Engineer: The target is copper resistance protein NlpE, or possibly one domain of it: MRYFLIITGLVLFACRQPHHAAKTPGNTASTRLPPQSTWINYTGILPCADCNGILTTLSLEEQGPGGGQFFKLKEVYQGVKGKDQTFNSDGIYVIIPGPSDNPDAVIIQLNPDKDQNLQRFYKKVGESELQQLDKDKQPIQSTLNYSLKKTG

The starting minibinder is: GEEEEERRRRRRRDRYLARLLEEDFRFLREGAGRLSGPLEVDHHEDARGFELRIRYEGRELVIRKLDEEISDDDEAPREALRRFFEELVQ

The predicted pose of the binder on its target:
């Protein structure tokens, strides 16, 4: 039995653009910084029909000068017969407009390149909240809370 | 042509994964209640195929498939999952 190698690659972190040690006339002389990736985390406990709840952390790579469109998803199914089950996955996401009955909505679509059963949809609500949608990009018909809150 | 074959190969991977994760996920969830500690599942994909890595207390099952290895009637991953779980609850 063999595991797939690799690889926490390099840790990328936000780095202040260095200040000049010496004066350079003209335009700002930029030091070459590595591409910077900023990750935005959303967390919440989502409903679960056969467990106590799904502690969900969705991390979205913010688009920027060197950023991509990757996500990381951690789902902890809590109390499945008294034990937790953790699922980690990653992939790409895109931002799409809402359907014709709500075209101004901003929707996060995970795994747009994959089978529909592997896709997830979230609507941005204000600046700090994602609301999980069903596979048709409509609100989930439920009295339960399907929201993730920004944590970082 | 080659583009059509690649799309067909990718669709087969996706159906296979969806079945494993939806059907065999229930099997793993049903069984985890008999374990004394947490079970962890990692799902990763790349251009050639996918990997599922299941870990429990230092033991590990890896299901790795290249797209050309996938067939619709391949039951080996489900049997491997069942066998792995049975060993853990001993």
């Amino acid at each position: 039995m063999r595991y797939f190698l690799i690889i926490t690659g390099l840790v990328l972190f936000a780095c202040r653009q260095p200040h000049h040690a010496a004066k350079t006339p003209g335009n700002t002389a930029s030091t070459r910084l590595p591409p910077q990736s900023t990750w935005i985390n959303y967390t919440g406990i989502l409903p679960c029909a056969d467990c106590n709840g799904i502690l969900t952390t969705l991390s979205l790579e913010e688009q920027g000068p060197g950023g991509g469109q990757f996500f990381k998803l951690k789902e902890v199914y809590q109390g499945v017969k008294g034990k937790d089950q953790t699922f980690n996955s990653d992939g790409i996401y895109v931002i799409i407009p809402g359907p014709s009955d709500n075209p101004d909505a901003v929707i996060i679509q995970l795994n747009p390149d994959k089978d529909q059963n592997l896709q997830r949809f979230y609507k941005k609500v204000g600046e700090s909240e994602l609301q999980q949608l069903d596979k048709d990009k409509q609100p989930i018909q439920s009295t339960l809370n399907y929201s993730l809150k920004k944590t970082g | 042509g080659e583009e059509e074959e690649e799309r067909r190969r990718r669709r087969r991977r996706d159906r296979y994964l969806a079945r494993l994760l939806e059907e065999d996920f229930r099997f793993l969830r049903e069984g985890a209640g008999r374990l004394s500690g947490p079970l962890e599942v990692d799902h990763h994909e790349d251009a050639r195929g996918f990997e599922l890595r299941i870990r429990y207390e230092g033991r590990e099952l890896v299901i790795r498939k290249l797209d050309e290895e996938i067939s619709d009637d391949d039951e080996a991953p489900r049997e491997a999952l069942r066998r792995f779980f049975e060993e853990l609850v001993q």

Analyst: All structures and outcomes here are model predictions, with no experimental test behind them.

Engineer: What does the first trial, E40A on the binder's first strand, do?

Analyst: It ranks worse than the starting design, which remains the incumbent. The glutamate rests against target T86 and hydrogen-bonds to N88. Alanine's side chain cannot form that bond, which may be why the variant has no reliable pose.

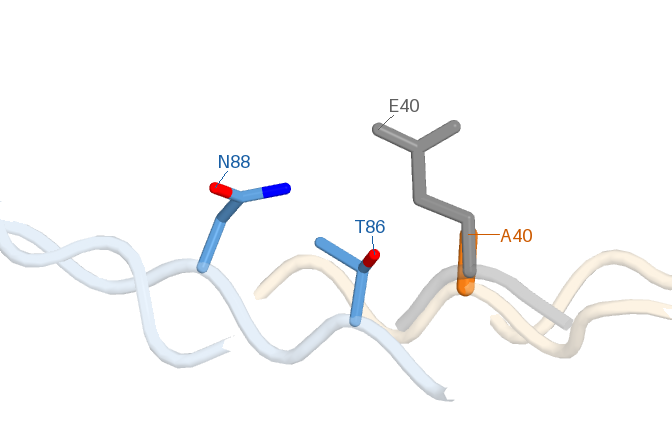
E40A near target T86 and N88, with the old side chain gray, the new one orange and target residues blue. Only one of the repeated predictions is pictured each time, with dashes for its possible hydrogen bonds; a bond that most other predictions lack is treated as absent in the text.

Engineer: And L21Y/A32S/L35K, in the first helix and the following loop?

Analyst: The ranking is about level, so none is kept. As the pose shifts, binder position 21 trades a faint touch on target L118 for one on F87. The serine and lysine lose their predecessors' contacts with target Q85 and K83, apparently at little net cost.

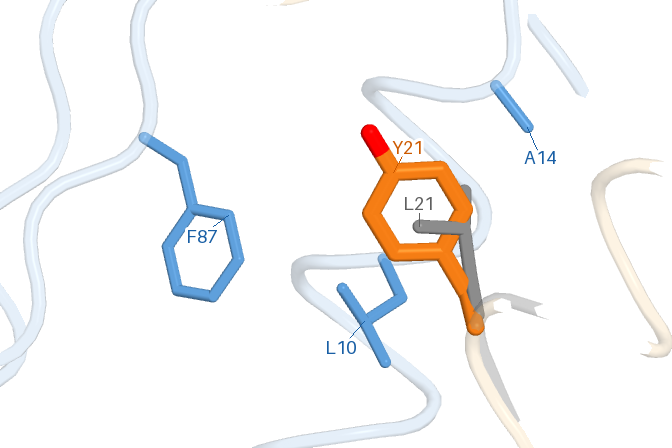
L21Y with target L10, A14 and F87.

Engineer: What about E51Q, on the second strand?

Analyst: Computed binding holds steady, and the incumbent stays. Neither side chain engages the target consistently, though a shift in pose brings binder A18 against target L118.

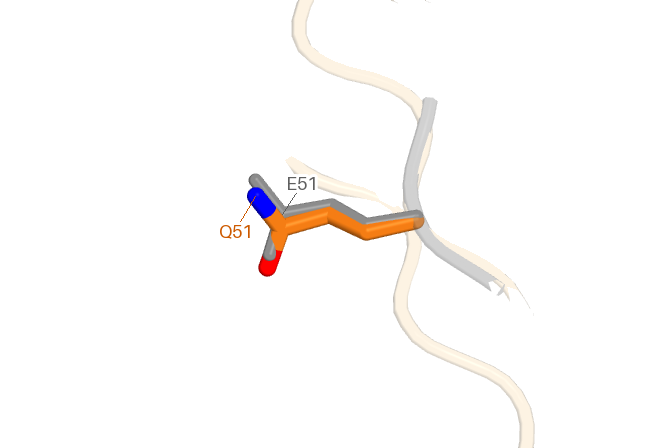
E51Q, with no target residue close enough to draw.

Engineer: How does E22L/E30Q/A32I fare in the first helix?

Analyst: It is predicted to destabilize the complex and is dropped. Originally, binder E22 lies against target N117, E30 grazes K81 and A32 meets Q85. The variant's placement is uncertain, and no single edit can be blamed.

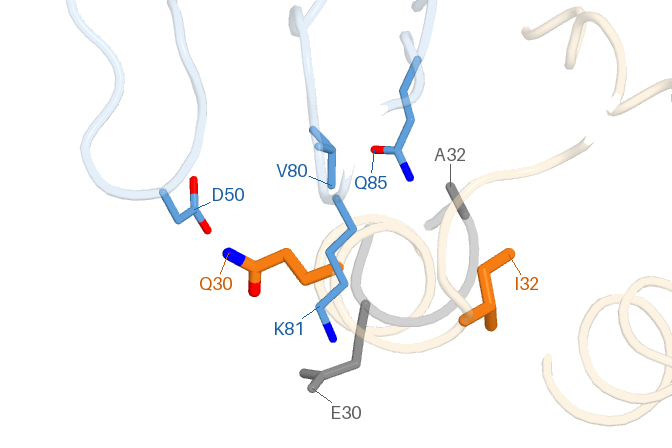
E30Q and A32I with target D50, V80, K81 and Q85.

Engineer: Does K65R, on the third strand, change anything?

Analyst: It ranks about the same and is set aside. The edit preserves a positive charge at a position without lasting target contact. Elsewhere, the shifted pose lets binder E22 hydrogen-bond to target N117.

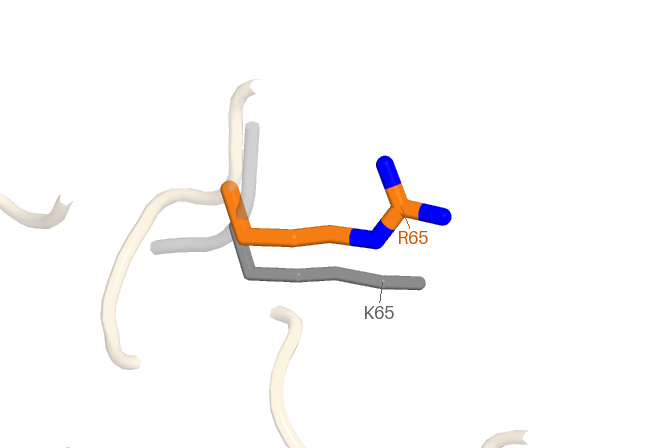
K65R, with no target residue nearby.

Engineer: And D46Q, on the first strand?

Analyst: Computed binding goes down, so the aspartate stays. It has no steady target partner, yet the variant cannot be placed with confidence. The contacts do not explain this.

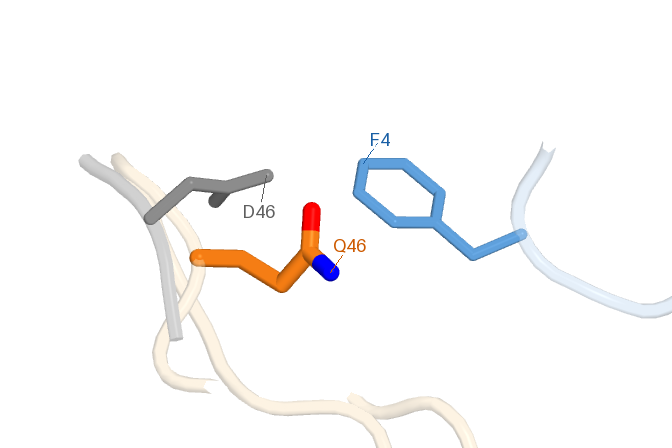
D46Q with target F4.

Engineer: What happens with D14R, in the first helix?

Analyst: The modelled interface deteriorates, and the edit is discarded. Binder D14 nestles against target K114 and D115, while the arginine variant has no dependable pose. A long, positive side chain may fit poorly beside that lysine.

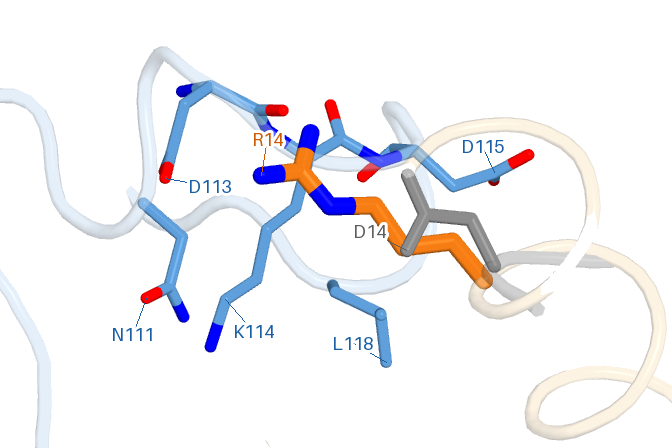
D14R with target N111, D113, K114, D115 and L118.

Engineer: How about L35F/E51R/R64L, spanning the loop and the second and third strands?

Analyst: That ranks worse, leaving the incumbent in place. Of the original residues, only binder L35 even brushes the target, at K83. The pose becomes uncertain, for reasons the contacts leave unclear.

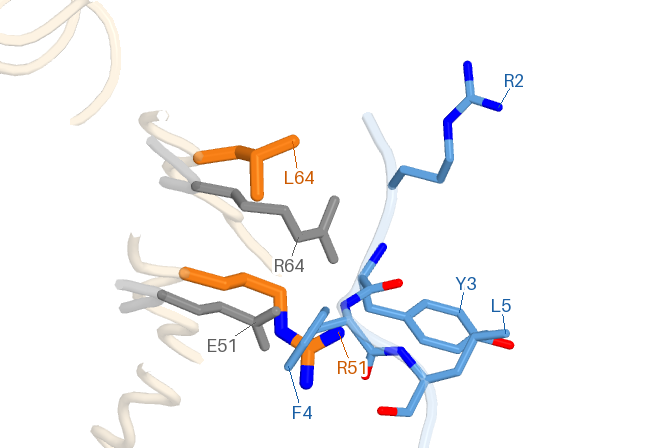
R64L and E51R with target R2, Y3, F4 and L5.

Engineer: What of F25R/P38D/E45S, in the first helix, loop and first strand?

Analyst: The modelled interface improves, making this the incumbent. Binder R25 retains the phenylalanine's contact with target F87 and adds Y77; arginine often lies well against aromatic rings. Where proline only skims target D84, D38 hydrogen-bonds to its backbone, despite their like charges. S45 replaces a salt bridge to target K114 with a hydrogen bond.

The pose also shifts, bringing binder L28 onto target Q85 and H43 onto S89, while binder E22 leaves target N117. The credit cannot be divided among the edits.

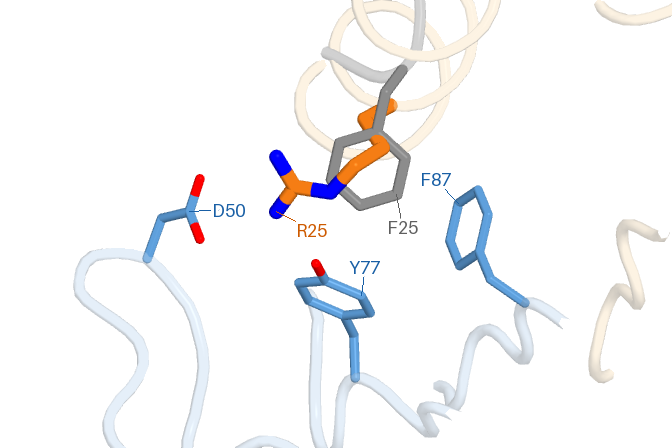
F25R with target D50, Y77 and F87.

Engineer: And A18T/D24N/E40P, across the first helix and strand?

Analyst: Computed binding goes down sharply, and all are rejected. In the incumbent, binder A18 meets target L118, D24 grazes F87, and E40 contacts T86 and N88. No convincing pose remains. Proline is a plausible culprit, since it distorts strands and cannot replace glutamate's hydrogen bond, but it is not isolated here.

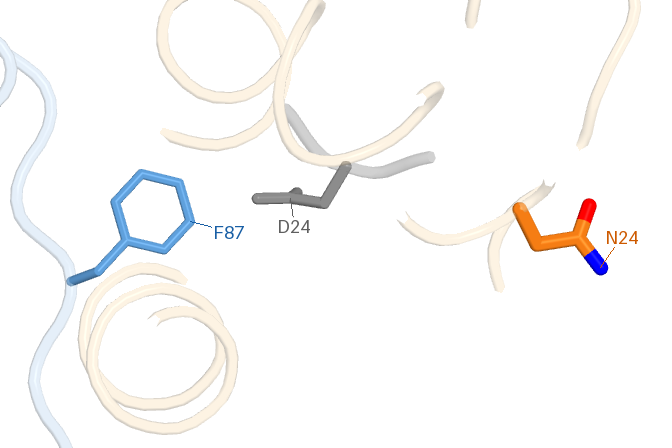
D24N with target F87.

Engineer: What does D42S/V89R do, in the first strand and second helix?

Analyst: The ranking barely moves, so the incumbent stands. Binder position 42 goes from hydrogen-bonding with target N88 to just touching it, and position 89 has no steady contact either way. Binder H44 settles against target D90, while R25 leaves Y77.

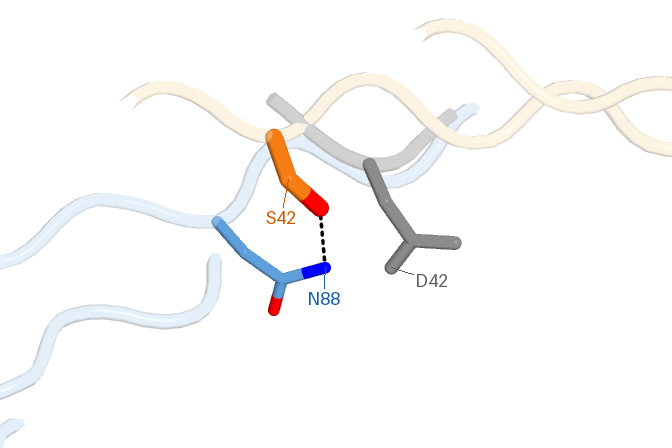
D42S with target N88.

Engineer: And D24V/D42S, pairing that serine with an edit in the first helix?

Analyst: This is predicted to stabilize the complex and becomes the incumbent. Binder V24 sits against target F87, which aspartate hardly reaches, and S42 preserves the hydrogen bond to N88. Binder H44 and R25 change as in the previous trial, and R29 loses its salt bridge to target D50.

Since D42S brings no gain alongside V89R, valine is the likelier contributor. A nonpolar side chain should suit a phenyl ring better than a charged one.

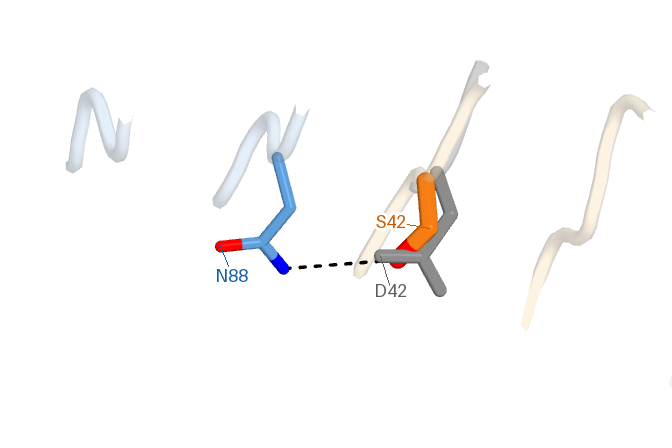
D42S beside target N88.

Engineer: What about reversing a charge in the first helix with E30R?

Analyst: Computed binding is essentially unchanged, and the edit is not kept. The pose moves, and arginine finds no steady partner. The glutamate's faint contact with target K81 seems to matter little.

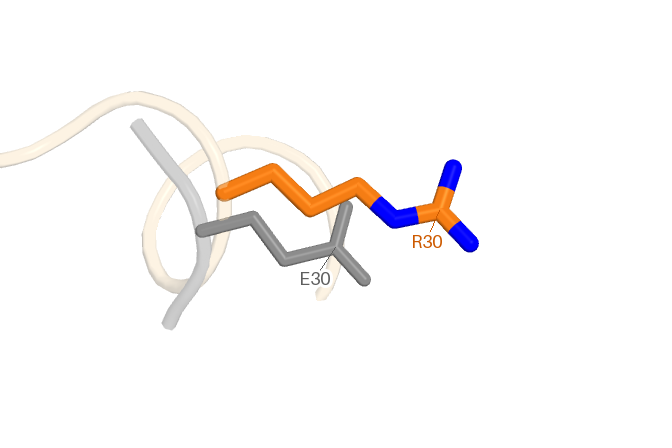
E30R, with no target residue in drawing range.

Engineer: How does G37R/V41L/H43V do, in the loop and first strand?

Analyst: It ranks far worse and is discarded. Binder position 37 still grazes target K83, and L41 still meets F87. Backbone hydrogen bonds persist from binder position 41 to target T86 and N88, and from 43 to N88. However, V43 lacks histidine's contact with target S89, and the shifted pose costs binder S45 its bond to target K114. Strand pairing alone appears insufficient, though the responsible edit is unknown.

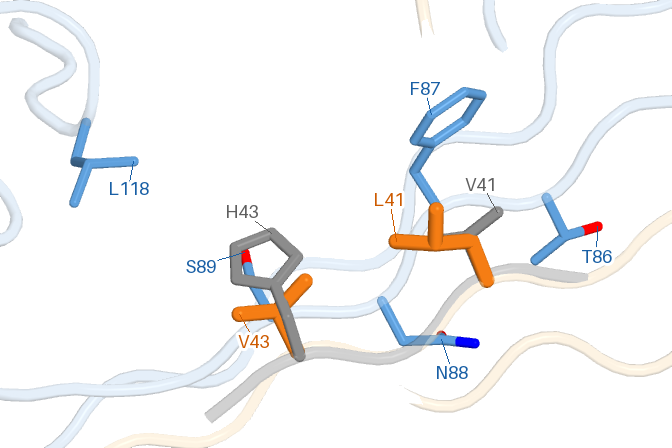
V41L and H43V with target T86, F87, N88, S89 and L118.

Engineer: And G31H, in the first helix?

Analyst: Computed binding goes up, giving a new incumbent. Neither residue has a steady target contact, so the contacts offer no explanation. Replacing flexible glycine might firm up the helix.

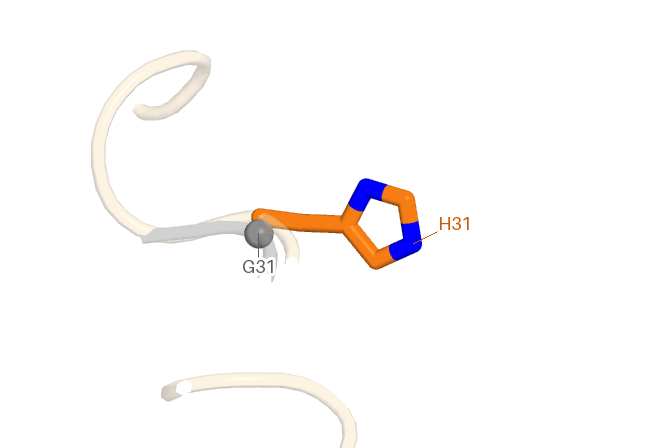
G31H, with no target residue near enough to show.

Engineer: What comes of D14R/H43I, in the first helix and strand?

Analyst: The modelled interface deteriorates badly, and neither edit is kept. In the incumbent, binder D14 contacts target K114, while H43 pairs with N88 and rests on S89. The variant has no trustworthy pose. D14R already ranks worse alone on the starting design, so isoleucine's share is uncertain.

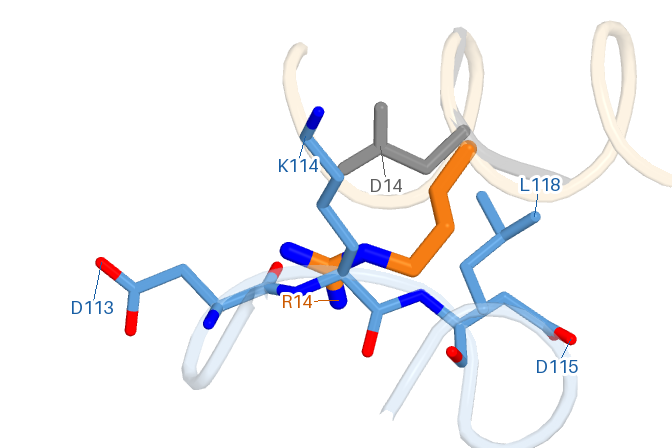
D14R with target D113, K114, D115 and L118.

Engineer: What about H44E, on the first strand?

Analyst: It is predicted to destabilize the complex greatly, so histidine stays. Binder H44 lies against target D90 and hydrogen-bonds to it. Glutamate instead puts a negative charge near that aspartate, and repulsion probably follows. The pose shifts, and binder S42 loses its bond to target N88.

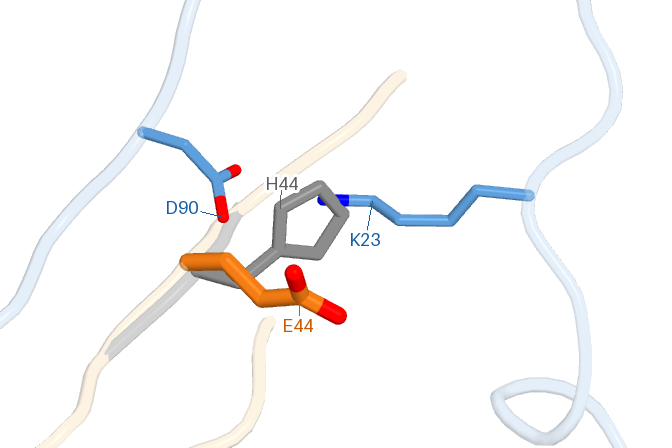
H44E with target K23 and D90.

Engineer: And D14S, in the first helix?

Analyst: It ranks far better and takes over as the incumbent. Serine keeps the contact with target K114, also meets D115 and hydrogen-bonds to its backbone. In the shifted pose, binder R10 forms a salt bridge with target D113, although L28 leaves F87 and S45 loses its bond to K114. A small, neutral side chain may fit this charged loop better than either acidic aspartate or bulky arginine.

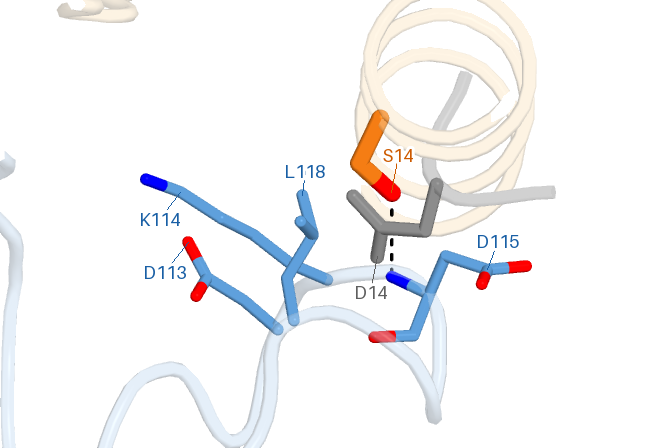
D14S with target D113, K114, D115 and L118.

Engineer: Which design is best overall?

Analyst: The one carrying D14S/D24V/F25R/G31H/P38D/D42S/E45S, which ranks far better than the start and has a confidently predicted interface: GEEEEERRRRRRRSRYLARLLEEVRRFLREHAGRLSGDLEVSHHSDARGFELRIRYEGRELVIRKLDEEISDDDEAPREALRRFFEELVQ

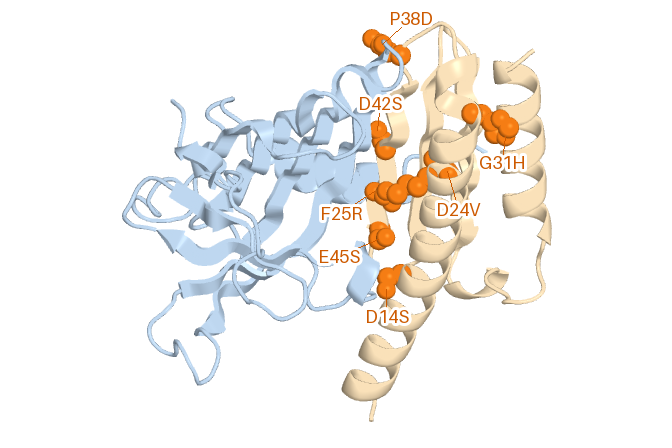
The final complex, with the target pale blue, the binder pale orange and side chains that differ from the start as orange spheres.

Engineer: So what does this target want from a binder?

Analyst: The predictions favor a strand whose backbone, at binder positions 39, 41 and 43, pairs with target D84, T86 and N88. Along it, they favor hydrogen-bonding side chains at 40 and 42 for target N88, and histidine at 44 for D90. Binder V41 and R25 cover target F87, H43 meets S89, and L28 rests on Q85. Nonpolar valine at binder position 24 also seems useful.

At the target's P112 to D115 loop, they favor a small hydrogen-bonding residue at binder position 14. Around it, binder R10 pairs with target D113, R11 bonds to the loop's backbone, and R15 and A18 lie against D115.

The predictions argue against arginine at binder position 14, alanine at 40, glutamate at 44 and glutamine at 46. Proline at 40 and branched nonpolar residues at 43 are also suspect, though they appear only alongside other edits.